An arginine stands at the start of a helix, just past a short loop, on a protein face that mixes positive charges with hydrophobic side chains. The protein is the Flp pilus assembly protein TadD from Actinoplanes campanulatus, and the binder is an antibody Fv.

Target sequence: MRFERHGDPSDLEEAIATGRRVVADSPVDHPDRATILANLGCALHSHAELDEAVTVHEQAVRATPPDDPDLAGRLTDLGGAFIARFQLTGARGDLRTAVRVLRKATR

Starting design: VH: QVQLQESGPGLVQPSQSLSITCTVSGFSLTSYGVHWVRQSPGKGLEWLGVIYSWGKVVYNAAFISRLSISKDNSKSQVFFKMNSLQTNDTAIYFCVRDATEEDPNTYWGQGTLVTVSA VL: DVLMTQTPLSLPVSLGDQASISCRSSQTLVDYDGDNMLEWYLQKPGQSPKLLIYKASNRLSGVPDRFSGSGSGTDFTLKISRVEAADLGVYYCFQDQHNPETFGGGTKLEIK

This is the structural model for those sequences.
């Protein structure tokens, strides 16, 4: 479940703690692993944990089959995390990667 | 043909501001970003910042408090302003056209020497 | 800041020799797609730097094939198989993966 519409910091922190525990308890071949990672990545992004958000969204993309209808959304979320980190840090690598990832998401 | 040319004051006194204009031709500032780089005997080549084609500016944090980069797309000019110059700001200042995936080359102006001396 | 360490600082050669220049970064230069975001420049006396190699190993169009770049992660090498007079000058490595973007200290290629 994505934490997009809630602003309360304690709800977001609890969602992150729960998501980390669920990821740690899940086997790597769990059928919902990509969804679990994507939800955690969104919560981390909303909490401005941008380094971890990028890492977790990368894991979610890797866990998503190439023909999965969810792949475009997961690439979009990853690109958004790279854009957010570029806006904060100015690192050219994050901008470059965001553009490439978002192009993949559009087809 | 792609060209960049810096125009600056040459000599500046300590504590004063430096303004340099980069005039470009052979490409559009709406298609390419422009970087600023300086070269000094003490510090070698230093990247100072970039203005991207869509207007975003990213600065080297060491200079952000005293550096401003802007542009006028219609005049094909990029503007560099640095405040509170000291003698260790003496350097050759370059503007540089950014690379892209479609054109990986970078094009450098000839550079303009700025001497900071009392 | 990402430190870019070049060795040697000065490399005296005879024309026709092979030259090898090392660049080491304090952080990885690998991007998300696995590309190494490392460039090599040559600056001849009285001139601006000119790009030779991008993404660690790709020669810019017009650069002779006696120039080759290699390496990955944090360790990079530029080789010149047969040095010509036109190759003399100062070589710089450069990274644009991290902010600030940073240059190496330079390696002067000169005649013995």
């Amino acid at each position: 479940m994505r934490f997009e519409r809630h602003g309360d910091p304690s709800d977001l922190e609890e969602a992150i703690a729960t998501g980390r525990r669920v990821v740690a308890d899940s086997p790597v071949d769990h059928p919902d692993r990509a969804t679990i990672l994507a939800n955690l990545g969104c919560a981390l992004h909303s909490h401005a944990e941008l380094d971890e958000a990028v890492t977790v969204h990368e894991q979610a993309v890797r866990a998503t089959p190439p023909d999965d209808p969810d792949l475009a959304g997961r690439l979009t979320d990853l690109g958004g995390a790279f854009i957010a980190r570029f806006q904060l840090t100015g690192a050219r690598g994050d901008l470059r990667t965001a553009v490439r990832v978002l192009r993949k998401a559009t087809r | 043909q792609v060209q960049l040319q810096e125009s600056g004051p040459g000599l500046v006194q300590p504590s004063q501001s430096l303004s340099i204009t980069c005039t470009v031709s052979g490409f559009s500032l709406t298609s390419y970003g422009v970087h600023w780089v300086r070269q000094s005997p003490g510090k070698g080549l230093e990247w100072l910042g970039v203005i991207y084609s869509w207007g975003k500016v990213v600065y080297n944090a060491a200079f952000i408090s005293r550096l401003s980069i802007s542009k006028d797309n219609s005049k094909s000019q990029v503007f560099f302003k640095m405040n509170s110059l000291q003698t260790n700001d003496t350097a050759i200042y370059f503007c540089v056209r950014d690379a892209t995936e479609e054109d990986p080359n970078t094009y450098w102006g000839q550079g303009t020497l700025v001497t900071v001396s009392a | 800041d990402v430190l870019m360490t070049q060795t040697p600082l000065s490399l005296p050669v005879s024309l026709g020799d092979q030259a090898s220049i090392s660049c080491r970064s304090s952080q990885t230069l690998v991007d998300y797609d696995g590309d190494n975001m490392l460039e090599w420049y040559l600056q001849k006396p009285g001139q601006s730097p000119k790009l030779l190699i991008y993404k660690a190993s790709n020669r810019l169009s017009g650069v002779p094939d006696r120039f080759s770049g290699s390496g990955s992660g944090t360790d990079f090498t530029l080789k010149i198989s047969r040095v010509e007079a036109a190759d003399l000058g100062v070589y710089y490595c450069f990274q644009d993966q991290h902010n600030p973007e940073t240059f190496g200290g330079g390696t002067k290629l000169e005649i013995k």

That arginine is target Arg92. Binder residues are marked HC (heavy chain) or LC (light chain), numbered sequentially along each chain. Every structure and outcome here is an unverified prediction from a structural model. Each variant is compared with the reference, the best design so far.

Q: LC Tyr32 nestles against target Glu58, Leu78, Phe82, Thr97 and Val101, while LC Asp33 forms salt bridges with target Arg100 and Lys104. If I put glutamate in place of Tyr32 and methionine in place of Asp33, does binding go down?

A: Yes, predicted binding drops sharply, and no reliable pose emerges. A charge probably suits that largely hydrophobic patch poorly, though either substitution could be responsible.

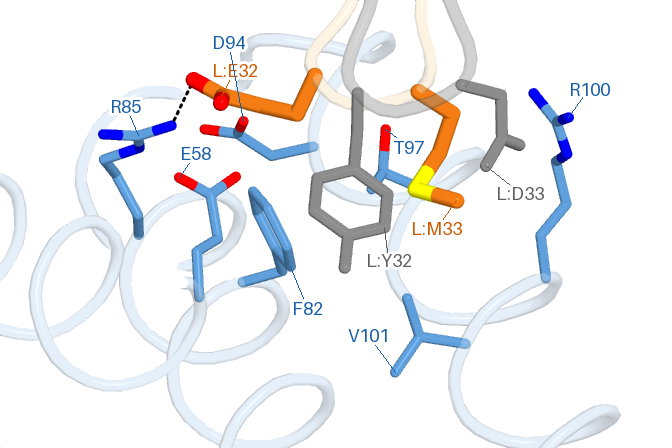
Glutamate replaces LC Tyr32 and methionine LC Asp33 near target Glu58, Phe82 and Arg100, with old side chains gray, new ones orange and target residues blue. Only one of the repeated predictions is pictured each time, with dashes for its possible hydrogen bonds; some don't hold up in repeat predictions, and the text doesn't count them.

Q: LC Gln97 hydrogen-bonds to target Arg96 and, backbone to backbone, to target Gly93. Does histidine in its place improve recognition?

A: No, predicted recognition is far worse. The model cannot place this variant confidently; perhaps the ring fits poorly in these surroundings.

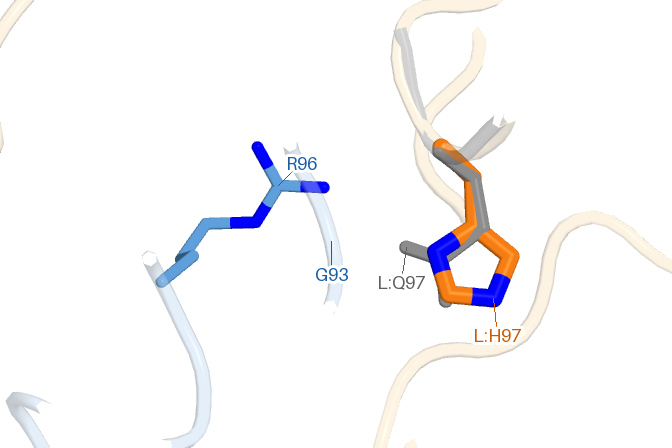
Histidine in place of LC Gln97, overlaid on the earlier pose beside target Gly93 and Arg96.

Q: Nearby, LC Asn99 hydrogen-bonds to the backbone of target Thr89 and rests on target Gly90. Would serine in its place, with tyrosine in place of LC Gln97, hurt how the binder sticks?

A: Yes, it is predicted to hurt, and the pose is uncertain. Serine may fall short of the target's loop, or tyrosine may crowd it.

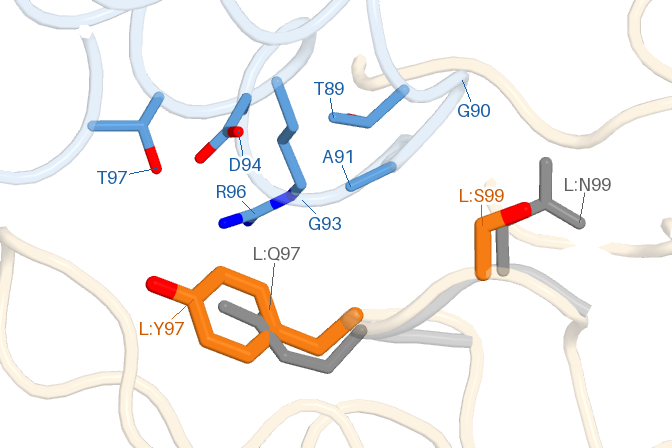
Tyrosine replaces LC Gln97 and serine LC Asn99 near target Thr89, Gly90, Gly93 and Arg96.

Q: LC Met37, in CDR-L1, lies against target Arg96. If I introduce glutamine there, does binding go down?

A: No, predicted binding goes up, and this variant becomes the reference. Glutamine still lies against Arg96, while LC Asp96 loses its backbone hydrogen bond to that arginine. The contacts don't explain the gain, though a polar amide may make a better neighbour for a charge.

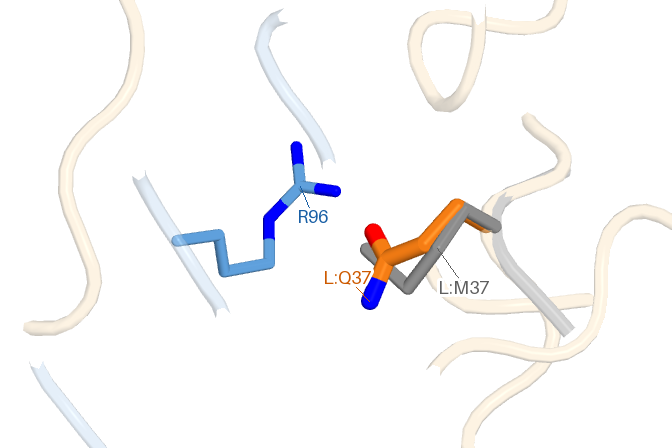
Glutamine in place of LC Met37, beside target Arg96.

Q: LC Glu101 only grazes target Arg92. Does aspartate in its place confer improved recognition?

A: No, predicted recognition is about the same, so the reference stays. Aspartate gains a salt bridge to Arg92 and hydrogen bonds form elsewhere, but LC Gln97 loses its bond to target Arg96. The changes may cancel.

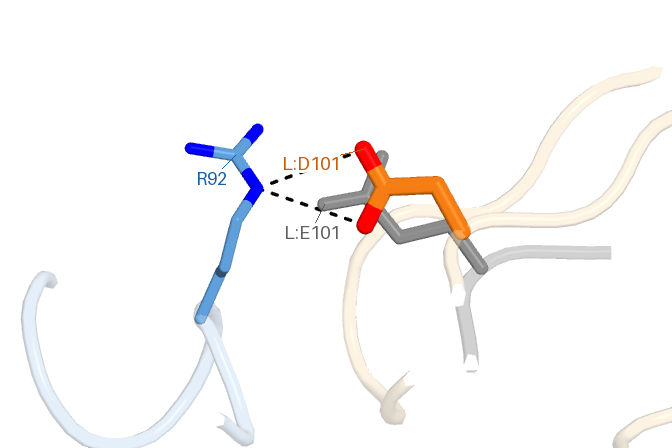
Aspartate in place of LC Glu101, beside target Arg92.

Q: LC Asp31 brushes target Arg96 and Thr97, and LC Asn99 holds the target's Thr89–Ala91 stretch. Would alanine in place of Asp31 and aspartate in place of Asn99 hurt?

A: Yes, badly, by prediction, with no dependable pose. Aspartate lacks asparagine's hydrogen-bond donor, which the target backbone may need, but alanine could contribute too.

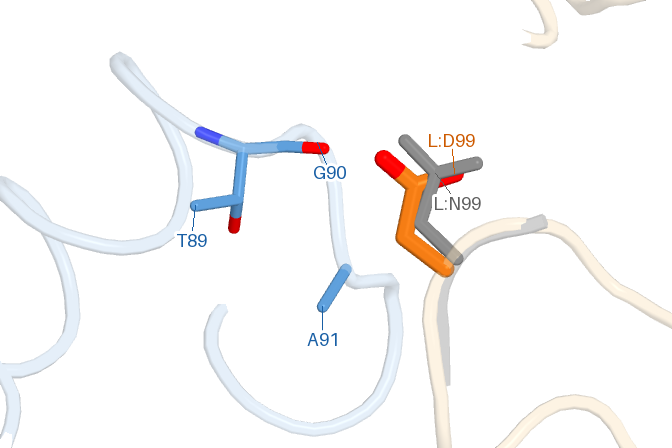
Aspartate in place of LC Asn99, overlaid on the earlier pose near target Thr89, Gly90 and Ala91.

Q: HC Val58 sits on target Phe86 and Gly90. If I put histidine in its place, and glutamate in place of LC Gln97, the partner of target Gly93 and Arg96, does binding go down?

A: Yes, predicted binding falls steeply and the pose is unresolved. An acid near Arg96 looks attractive, but burying it may be costly, or histidine may be too bulky for valine's spot.

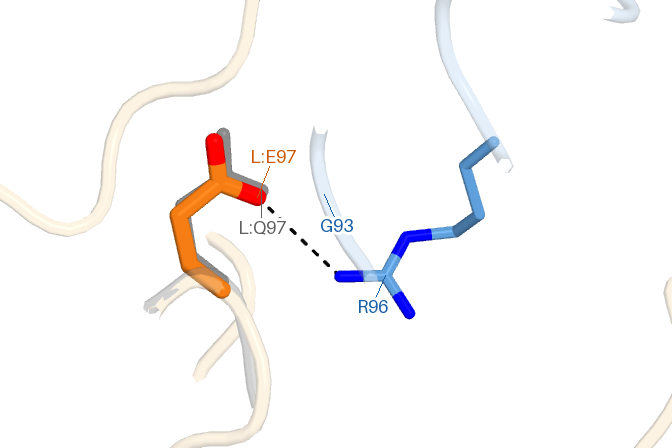
Glutamate in place of LC Gln97, near target Gly93 and Arg96.

Q: HC Tyr52 leans on target Phe86, Arg92 and Leu95, and LC Asp35 forms a salt bridge with target Arg100. Do phenylalanine in place of Tyr52 and histidine in place of Asp35 improve recognition?

A: No, predicted recognition worsens. Phenylalanine loses touch with Leu95, and histidine offers Arg100 only a hydrogen bond. Either loss could outweigh a new salt bridge from LC Glu101 to Arg92.

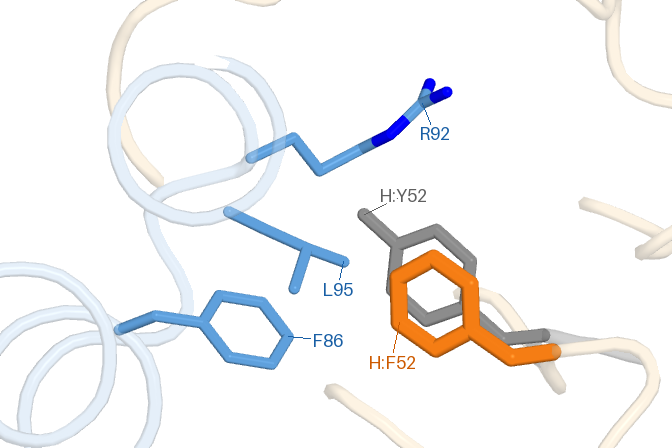
Phenylalanine in place of HC Tyr52, among target Phe86, Arg92 and Leu95.

Q: Would threonine in place of that same HC Tyr52 hurt, together with asparagine in place of LC Asp33, which pairs with target Arg100 and Lys104?

A: Yes, the predicted harm is large, and no trustworthy pose appears. An aromatic ring and a charge vanish together, so the blame cannot be assigned.

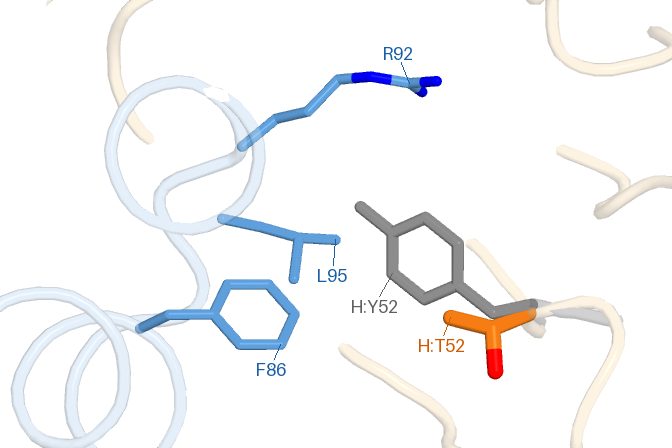
Threonine in place of HC Tyr52, overlaid on the earlier pose near target Phe86, Arg92 and Leu95.

Q: LC Tyr32 covers the patch around target Leu78, Phe82 and Val101. If I introduce histidine there, does binding go down?

A: Yes, predicted binding drops sharply, leaving the pose in doubt. This substitution stands alone, suggesting that a smaller, more polar ring cannot fill the patch.

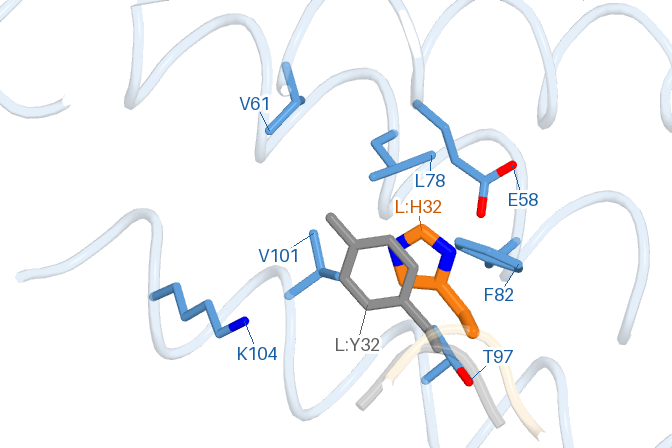
Histidine in place of LC Tyr32, near target Glu58, Leu78, Phe82 and Val101.

Q: HC Asp98, in CDR-H3, forms a salt bridge with target Arg92. Does glycine in its place improve recognition?

A: No, predicted recognition is much worse, without a convincing pose. Glycine removes the charge and may also loosen the loop.

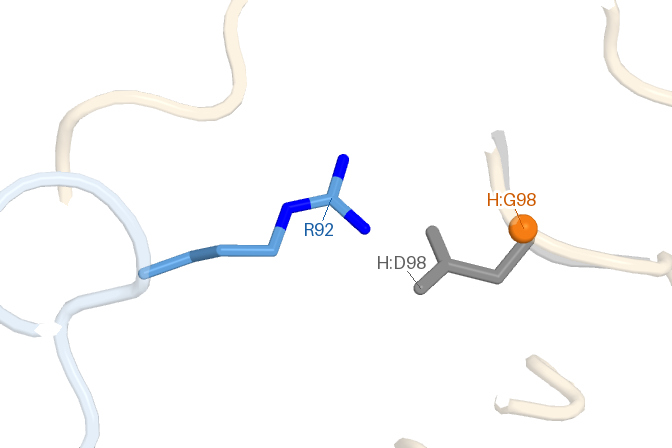
Glycine in place of HC Asp98, near target Arg92.

Q: Would proline in place of HC Asp98 hurt, alongside phenylalanine in place of LC Glu101, which just reaches the same target Arg92?

A: Yes, it is predicted to hurt greatly, and the model settles on no pose. Both substitutions strip negative charge from around Arg92, and proline may distort the loop.

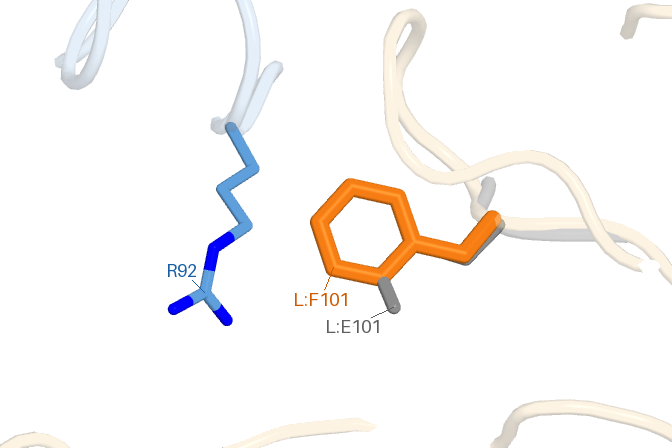
Phenylalanine in place of LC Glu101, overlaid on the earlier pose near target Arg92.

Q: LC Asp33 pairs with target Arg100 and Lys104, and LC Gln97 bonds to target Gly93 and Arg96. If I put phenylalanine in place of Asp33 and histidine in place of Gln97, does binding go down?

A: No, predicted binding goes up, making this the reference. Phenylalanine spreads over target Thr97, Arg100, Val101 and Lys104, whose long charged side chains also offer hydrocarbon surface. Histidine keeps the backbone bond to Gly93, and LC Gln37 gains a hydrogen bond to Arg96. Histidine fared badly alone in the starting design, so its effect seems to depend on its neighbours.

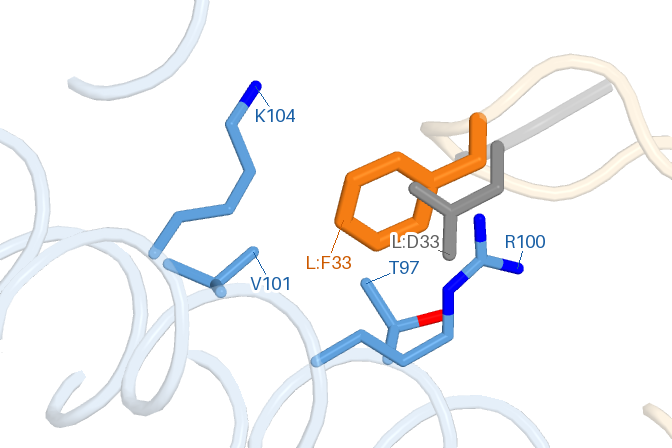
Phenylalanine in place of LC Asp33, beside target Thr97, Arg100, Val101 and Lys104.

Q: LC Phe33 now covers that stretch from target Thr97 to Lys104. Does glutamate in its place improve recognition?

A: No, predicted recognition worsens greatly, and the pose becomes unreliable. In this reference, nonpolar packing apparently matters more than a complementary charge.

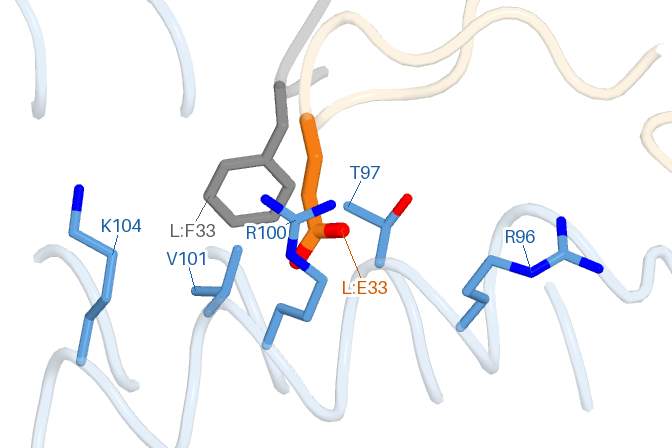
Glutamate in place of LC Phe33, overlaid on the earlier pose near target Thr97, Arg100, Val101 and Lys104.

Q: Would tyrosine in place of LC Phe33 hurt, combined with aspartate in place of HC Tyr52, which rests on target Phe86 and Leu95?

A: Yes, severely, according to the model, which finds no firm pose. A charge against hydrophobic residues is the likelier cause, but the added hydroxyl is not tested separately.

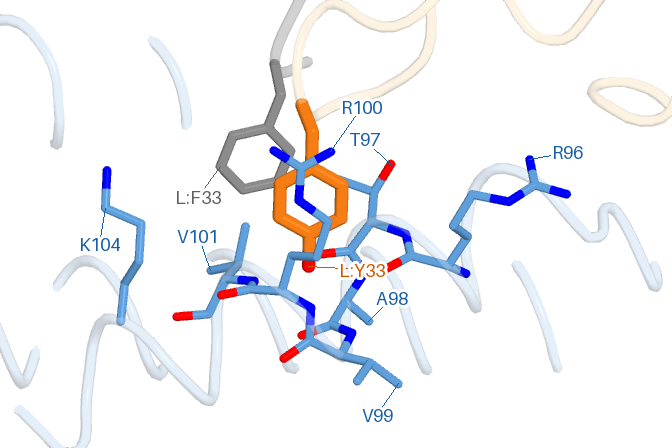
Tyrosine in place of LC Phe33, overlaid on the earlier pose near target Thr97, Arg100, Val101 and Lys104.

Q: HC Lys56 lies on target Phe86, and LC Glu101 skims target Arg92. If I put tyrosine in place of Lys56 and aspartate in place of Glu101, does binding go down?

A: No, predicted binding goes up, and this becomes the reference. Tyrosine lies on Phe86 and aspartate forms a salt bridge with Arg92. That arginine also gains a hydrogen bond from HC Tyr52, while losing its links to HC His35 and HC Asp98. Aspartate alone made little difference earlier, which hints at a benefit from tyrosine, but the background has since changed.

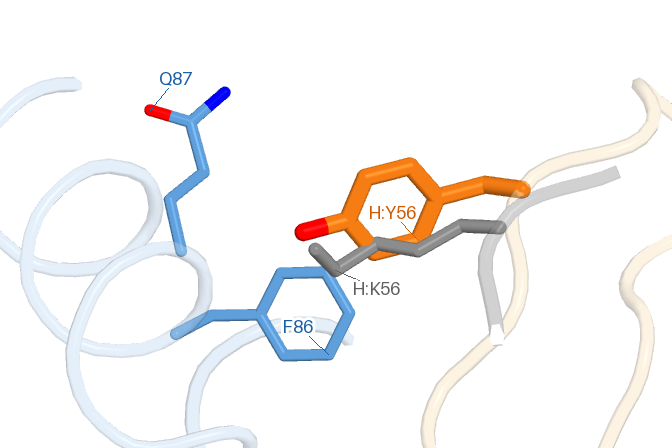
Tyrosine in place of HC Lys56, near target Phe86 and Gln87.

This last reference is the best design overall, predicted to bind far better than the start, with a confidently modelled interface. It carries HC Tyr56 and LC Phe33, Gln37, His97 and Asp101.

Final design: VH: QVQLQESGPGLVQPSQSLSITCTVSGFSLTSYGVHWVRQSPGKGLEWLGVIYSWGYVVYNAAFISRLSISKDNSKSQVFFKMNSLQTNDTAIYFCVRDATEEDPNTYWGQGTLVTVSA VL: DVLMTQTPLSLPVSLGDQASISCRSSQTLVDYFGDNQLEWYLQKPGQSPKLLIYKASNRLSGVPDRFSGSGSGTDFTLKISRVEAADLGVYYCFQDHHNPDTFGGGTKLEIK

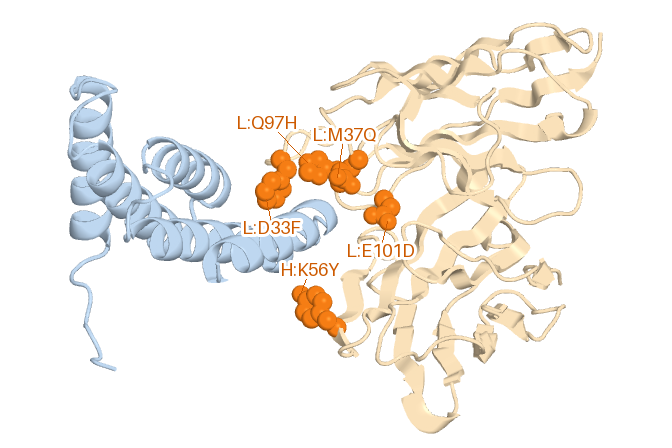
The final complex, target pale blue and binder pale orange, with side chains that differ from the start as orange spheres.

The predictions favor aromatic cover for this target's nonpolar surfaces: LC Tyr32 on target Leu78 and Phe82, LC Phe33 along target Thr97 to Lys104, and HC Tyr52, Trp54 and Tyr56 around target Phe86 and Leu95. They favor polar partners for the target's arginines: LC Asp96 and Asp101 for Arg92, LC Gln37 and Asp96 for Arg96, and LC Asp35 for Arg100. LC His97 and Asn99 hold the target backbone at Gly93 and Thr89.

They disfavor shrinking or charging LC Tyr32 or HC Tyr52, and swapping LC Phe33 for an acid. Replacing LC Asn99 or HC Asp98 also looks risky, although the former changes only alongside other substitutions and the latter ends without its salt bridge. Although the site is rich in positive charge, adding an acid does not by itself improve predicted binding.